Side-chain recognition between a nanobody and a Trichomonas vaginalis protein

The target is the bacteriophage T5 Orf172 DNA-binding domain-containing protein of Trichomonas vaginalis, possibly a single domain of it: MISVAFHGTRAHLIDKSLIPIVLLWLDPVVGYNFITYGSFDSERCSEGLLYIVQKPKDFNTKRYKIGRTYNITQRYDSTVNRVKVVFVNDMRAAEAELLEKFEKRYGAPMKGKETFEVDEIDKAIKLFDEVAEKYM

The starting binder is a nanobody, numbered sequentially along its chain: QVQLAESGGGLVQPGGSLRLSCSASGGTSPIIIEGWYRQAPGKQRELVASIFVDPDGKTNYADSVKGRFTISRDNVEKRVYLEMNNLKPEDTAVYYCNALTRRGDYWGQGTQVTVSS

Here is the predicted structure of the unmutated complex.
Amino acid sequence: MISVAFHGTRAHLIDKSLIPIVLLWLDPVVGYNFITYGSFDSERCSEGLLYIVQKPKDFNTKRYKIGRTYNITQRYDSTVNRVKVVFVNDMRAAEAELLEKFEKRYGAPMKGKETFEVDEIDKAIKLFDEVAEKYM
Amino acid sequence: QVQLAESGGGLVQPGGSLRLSCSASGGTSPIIIEGWYRQAPGKQRELVASIFVDPDGKTNYADSVKGRFTISRDNVEKRVYLEMNNLKPEDTAVYYCNALTRRGDYWGQGTQVTVSS
């Protein structure tokens, strides 16, 4: 029997054999990793989402955030503007290349963030797609 | 490869109402979130409203449309709707249907909404 918490809500204890089903329902990437590798450790699974998003506080600005995640809805709620979100086979390698190319084109990101000042978002989307395509 | 088709746009006077509809077809990955974005001339595309497909049905709205717009979904027919009431000139934009899957986002071609006296 294992007790788990979801979005700040405590769940009842469940049979250990049901954990993979619950994980797939809540977060397919985490559930896949657990079923495939027997671990919650996402470092063993390379698949995930690569993204450009804009948080509400940055709407109508040129600031955009790039990154990777196993679950975009857990990382960002539905208030976020999802400019581009794609599935990639090696999200850590894809993010590393994406950050390198964005820094080269747009300069260093804001301190402690992966946020860039982007003058023309359509061109940034094209660069994003070029990088992401290598890892699809 | 989810295909999205919007309908219901048009010209309306301020204070009027429109109902947008979006149908989804194709694709093998389940849709997680559906929603509506809009883009006015010279502006960036912005989120208008979104709805979780399952299990929550939770909705979210941009502050500028709260109380005036309502998103809903027909899970059987895989249709999402946007009821737009008390329309204002600033609501003028191309409205895009959106669907998020584990494989990323899919977009419709857009439908024009114009609010003008």

The site spans the target's helical residues I72 and T73, a loop containing S78 and T79, and the strand that follows, including N81, R82, V85 and F87. The binder meets it with its three complementarity-determining regions (CDRs) and several framework residues. All structures and binding effects are model predictions, and experiments might disagree. Each variant is made from the baseline, the best design up to that point.

1. P55V+D105M is a predicted regression from the baseline. P55, in CDR2, has no lasting target contact. D105, in CDR3, forms a salt bridge with target R82 and a backbone hydrogen bond with target V85. The variant cannot be placed reliably. Methionine's lack of charge is a plausible cause, though the swaps are not separated.

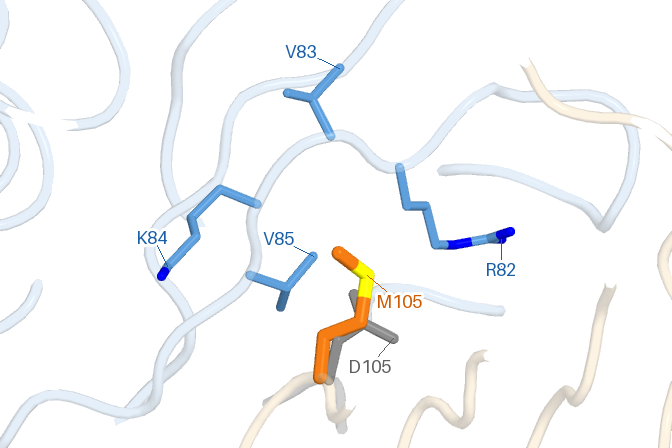
D105M near target R82 and V85, with the old side chain gray, the new one orange and target residues blue. Each close-up shows one of several predicted models, with close polar atoms joined by dashes; the text goes by what most predictions agree on, which may be fewer bonds.

2. According to the prediction, N98R+L100K makes the binder worse at holding the target. In CDR3, N98 hydrogen-bonds to target R82, while L100 rests against that arginine and target I72. The swaps bring positive charges toward an already positive side chain, so repulsion may explain why no dependable pose emerges.

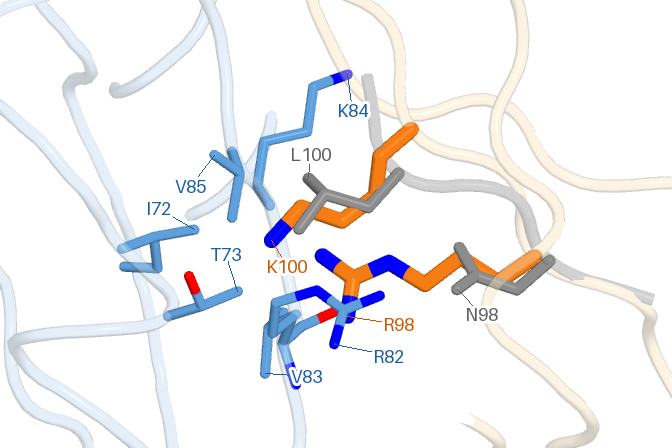
N98R+L100K laid onto the earlier design's pose, near target I72 and R82.

3. Predicted affinity after I33Y stands below the baseline's. I33, in CDR1, lies against target T73, and with tyrosine the binding geometry becomes uncertain. A rigid ring may fit poorly in the space isoleucine occupies.

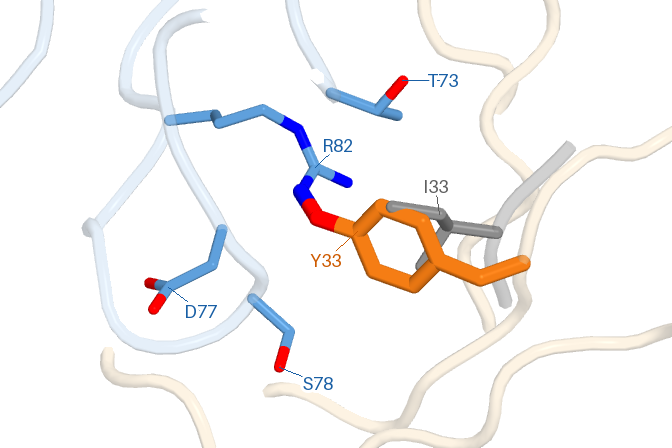
I33Y beside target T73, S78 and R82.

4. For I33W, the computed binding verdict is unfavorable. Tryptophan replaces the same contact with target T73 with a still larger ring system, and again no trustworthy pose results. Both variants suggest that this position dislikes aromatic bulk.

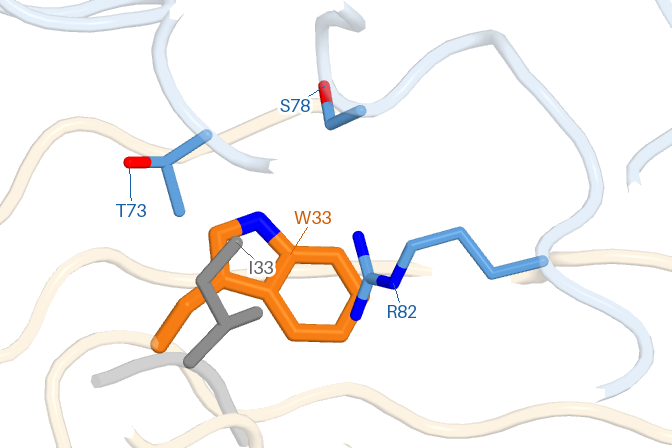
I33W beside target T73, S78 and R82.

5. I33M+P55T is a predicted improvement and becomes the baseline. Position 33 trades its contact with target T73 for one with target S78, while T55, like the proline before it, has no persistent partner. Flexible methionine may settle against the loop where rings cannot, but an indirect contribution from T55 remains possible.

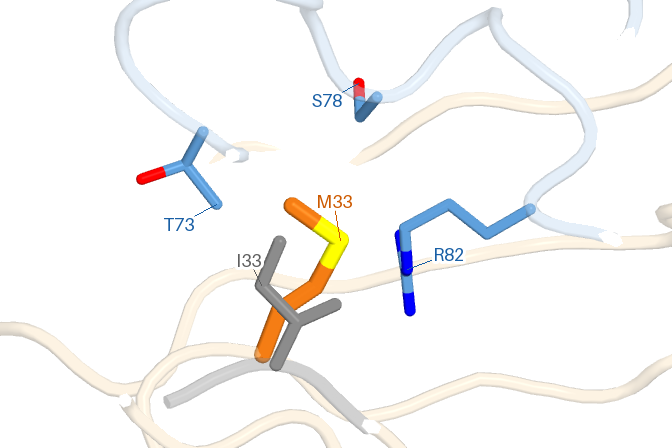
I33M with target T73, S78 and R82.

6. The model expects R102F+D105E to hold the target far less well. R102, in CDR3, only grazes the target, at residues including P28, L49 and F87, whereas D105 forms the salt bridge to target R82. The variant has no reliable placement. Glutamate keeps the charge but reaches farther, so either altered geometry or the new ring could be responsible.

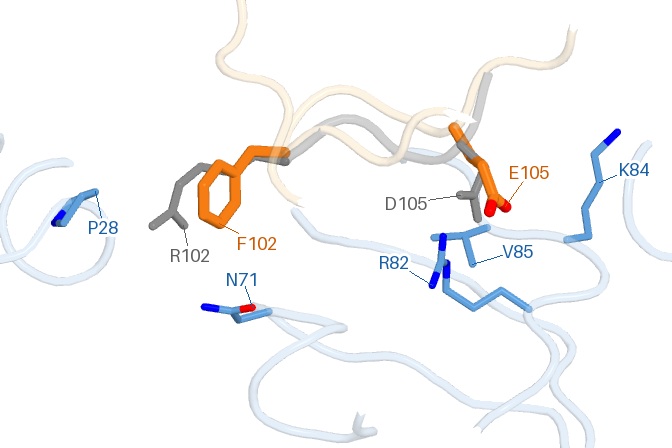
R102F+D105E laid onto the earlier design's pose, near target P28, R82 and V85.

7. Computed affinity after F52Y rises above the baseline's, and the swap is kept. In CDR2, F52 lies against target T73, whereas Y52 rests on target S78 and hydrogen-bonds to its backbone. The added hydroxyl plausibly suits the loop's exposed polar groups. The gain comes despite the loss of D105's backbone bond with target V85.

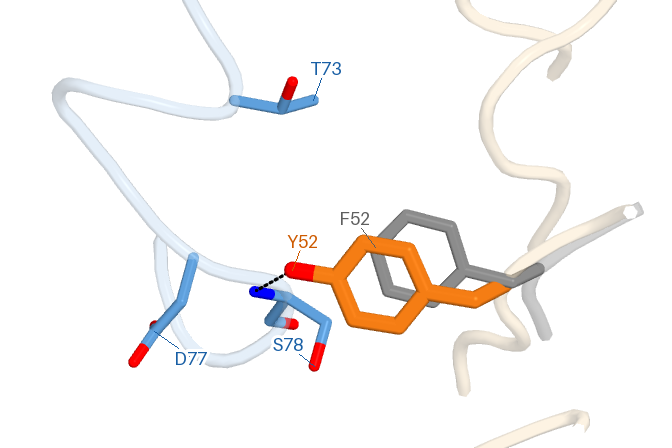
F52Y with target T73, D77 and S78.

8. The predicted verdict on L100F is strongly unfavorable. Leucine nestles against target I72 and R82, but with phenylalanine the model finds no convincing arrangement. Both side chains are hydrophobic, so size or shape is the likely problem.

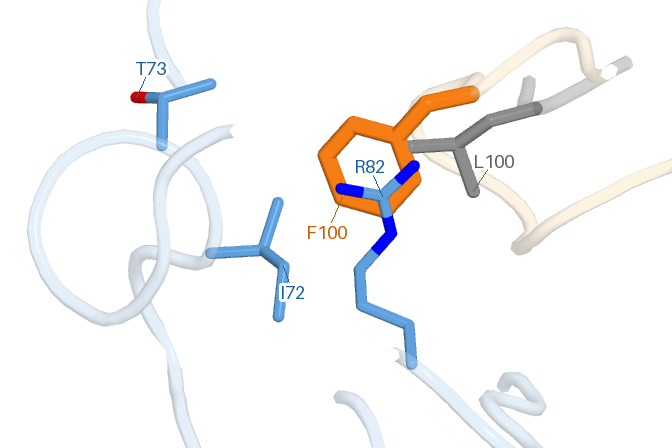
L100F beside target I72, T73 and R82.

9. S50Y is a large predicted regression. The small CDR2 serine hydrogen-bonds to the backbone of target S78, and the variant cannot be positioned with confidence. Tyrosine also has a hydroxyl, but carries it much farther out, perhaps too far for this gap.

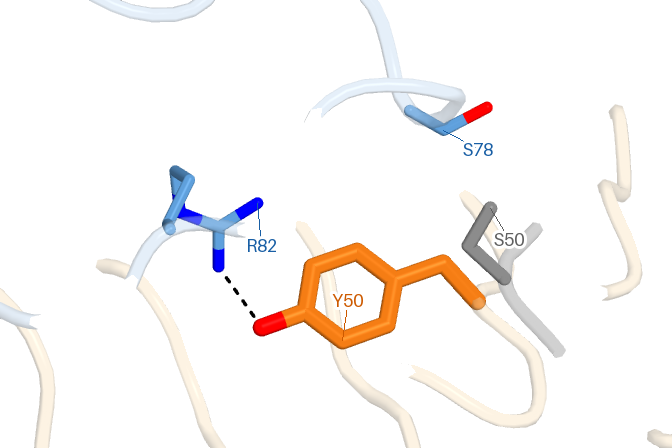
S50Y near target S78 and R82.

10. In the prediction, M33L+Y52F weakens the binder's hold. Both new residues still touch target S78, but position 52 loses its hydrogen bond. Binder S50 also loses its bond to that backbone, and framework Q44 no longer rests against target Y64. The result fits a useful tyrosine hydroxyl, although leucine may share the responsibility.

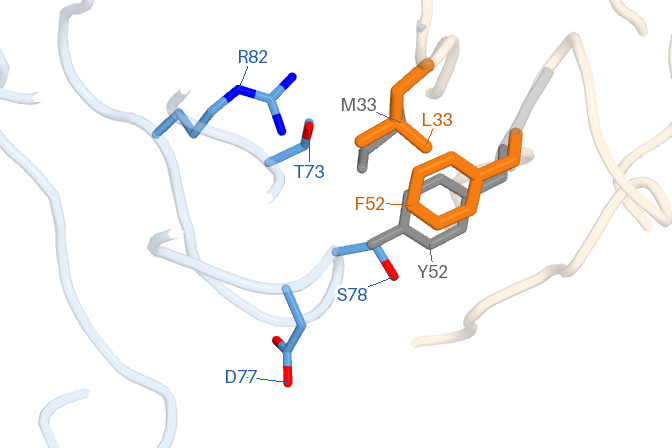
M33L+Y52F with target T73, D77, S78 and R82.

11. Modelled affinity after I32V+R103V falls far below the baseline's. I32, in CDR1, only brushes target T73, while R103, in CDR3, lies against target F87. No dependable pose remains. Valine may be too short to replace arginine against an aromatic ring, but I32V could also matter.

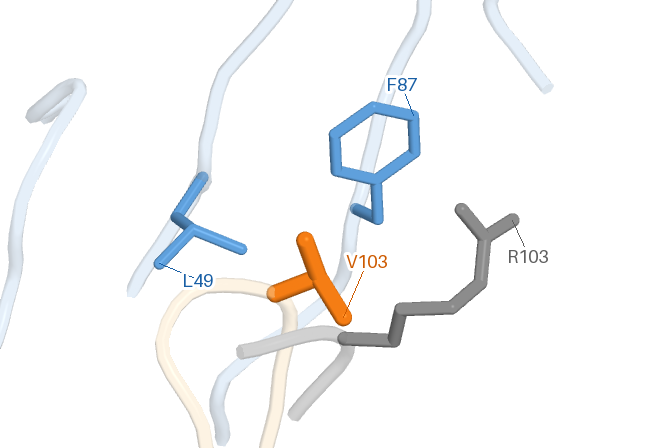
R103V near target L49 and F87.

12. For R102P, the computed verdict is roughly neutral, and the baseline stays. Arginine skims target L49 and F87. Proline does likewise and also brushes target V29, while binder P30 gains a contact with target P28. The arginine's charge appears dispensable at this edge.

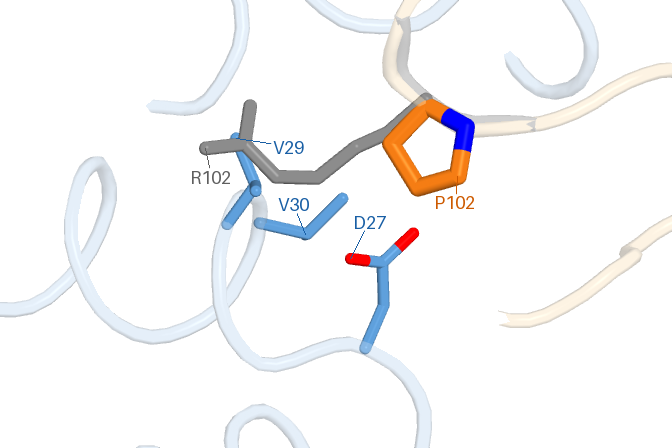
R102P near target D27, V29 and V30, with the old binder laid onto the new pose.

13. Y52I is a predicted step down from the baseline. Tyrosine touches target S78 and bonds to its backbone, whereas isoleucine keeps no stable target contact. It probably lacks both the reach and the polar tip that suit this loop.

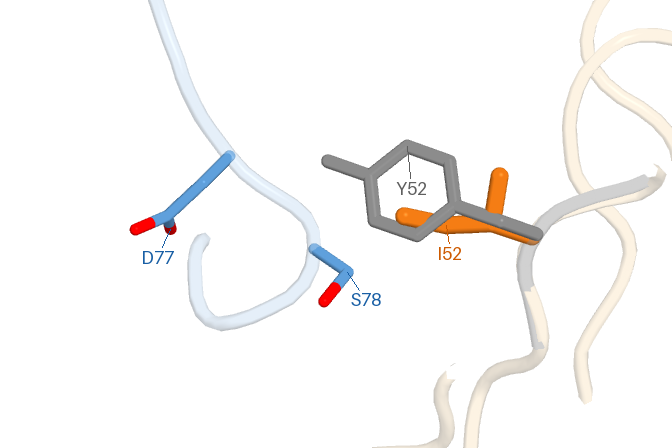
Y52I near target D77 and S78.

14. According to the model, L100F+D105E makes the binder much worse at holding the target. Both original residues engage target R82, one through nonpolar contact and one through charge, and the variant's placement is unresolved. L100F alone already produces a large drop, so little can be concluded about glutamate.

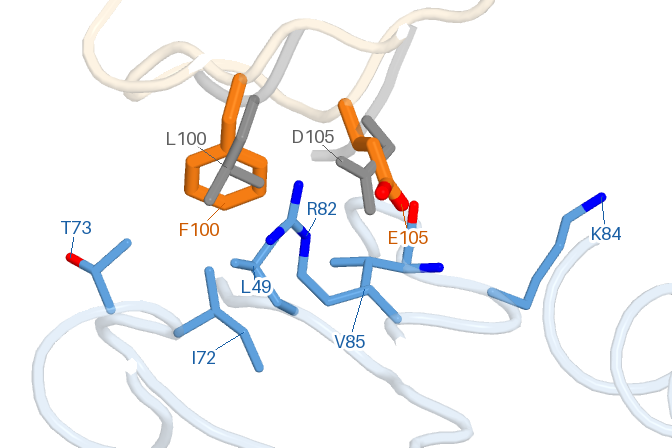
L100F+D105E laid onto the earlier design's pose, near target I72, R82 and V85.

15. Expected affinity after R102Y+G104V stands far below the baseline's. Both CDR3 residues make only glancing contacts, R102 with target L49 and F87, and G104 with target L49 and V85. These contacts do not explain the loss of a reliable pose. Added bulk or the loss of glycine's backbone freedom might.

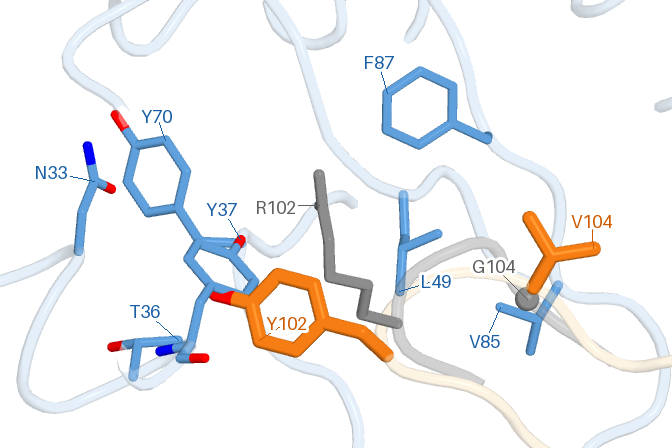
R102Y+G104V laid onto the earlier design's pose, near target L49, V85 and F87.

16. The predicted verdict on S29F+S50H is favorable, and both swaps enter the baseline. Position 29, in CDR1, has no lasting target contact before or after. H50 keeps the bond to the backbone of target S78, rests against that residue and adds a hydrogen bond to target R82. Framework L47 gains contact with target N81, and D105 recovers its backbone bond with target V85. Histidine, shorter than tyrosine and able to donate and accept hydrogen bonds, is the likelier contributor, though it is not tested alone.

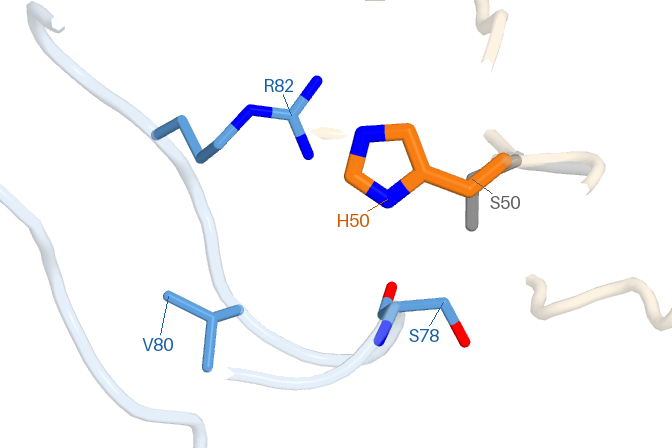
S50H with target S78, V80 and R82.

17. G104L+D105E is a steep predicted regression. G104 lightly touches target L49 and V85, next to D105's bonds with target R82 and V85. No credible pose is found. Enlarging these neighbors may disturb the backbone pairing with the target strand, but their separate effects are unknown.

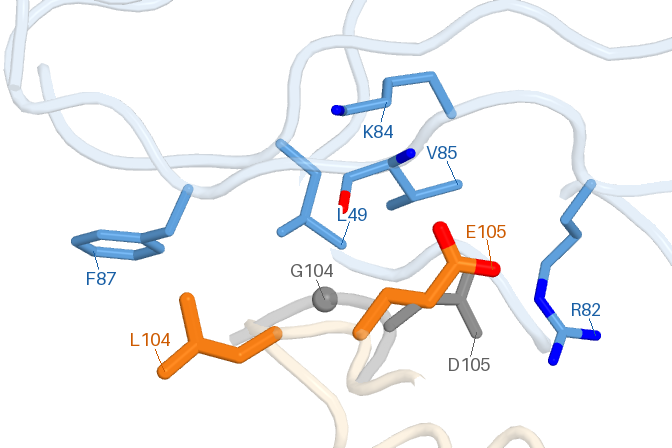
G104L+D105E laid onto the earlier design's pose, near target L49, R82 and V85.

18. On the updated baseline, L100F is predicted to hold the target far less well. Leucine's fit against target I72 and R82 again gives way to an uncertain pose. The changes at positions 29 and 50 apparently make no room for a ring here.

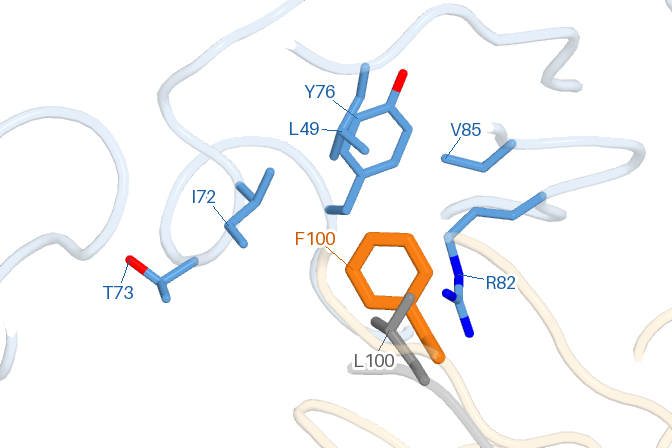
L100F among target I72, T73, Y76 and R82.

The best design is variant 16, which carries S29F+I33M+S50H+F52Y+P55T. Its predicted binding is far better than that of the start, and its interface is modelled with moderate confidence. Its sequence is: QVQLAESGGGLVQPGGSLRLSCSASGGTFPIIMEGWYRQAPGKQRELVAHIYVDTDGKTNYADSVKGRFTISRDNVEKRVYLEMNNLKPEDTAVYYCNALTRRGDYWGQGTQVTVSS

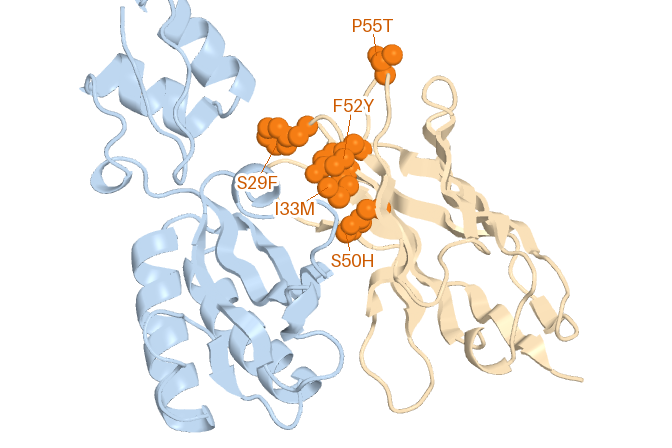
The final complex, with the target pale blue, the binder pale orange and side chains that differ from the start as orange spheres.

The predictions favor a binder that surrounds target R82 and closes around target S78. At R82, that means an acidic aspartate at binder position 105, neutral hydrogen-bonding residues at 98 and 50, and leucine at 100. At S78, it means flexible methionine at 33, histidine at 50 and tyrosine at 52, although the tyrosine's hydrogen bond is absent from the final model. R103 covers target F87, and the untested framework residues Y37, Q44, R45, L47 and N60 complete the interface.

The predictions argue against aromatic rings at binder positions 33 and 100, tyrosine at 50 and isoleucine at 52, while 102 tolerates proline. They also discourage adding positive charge near target R82, shortening R103, enlarging G104 or replacing D105, though these cautions rest only on paired swaps.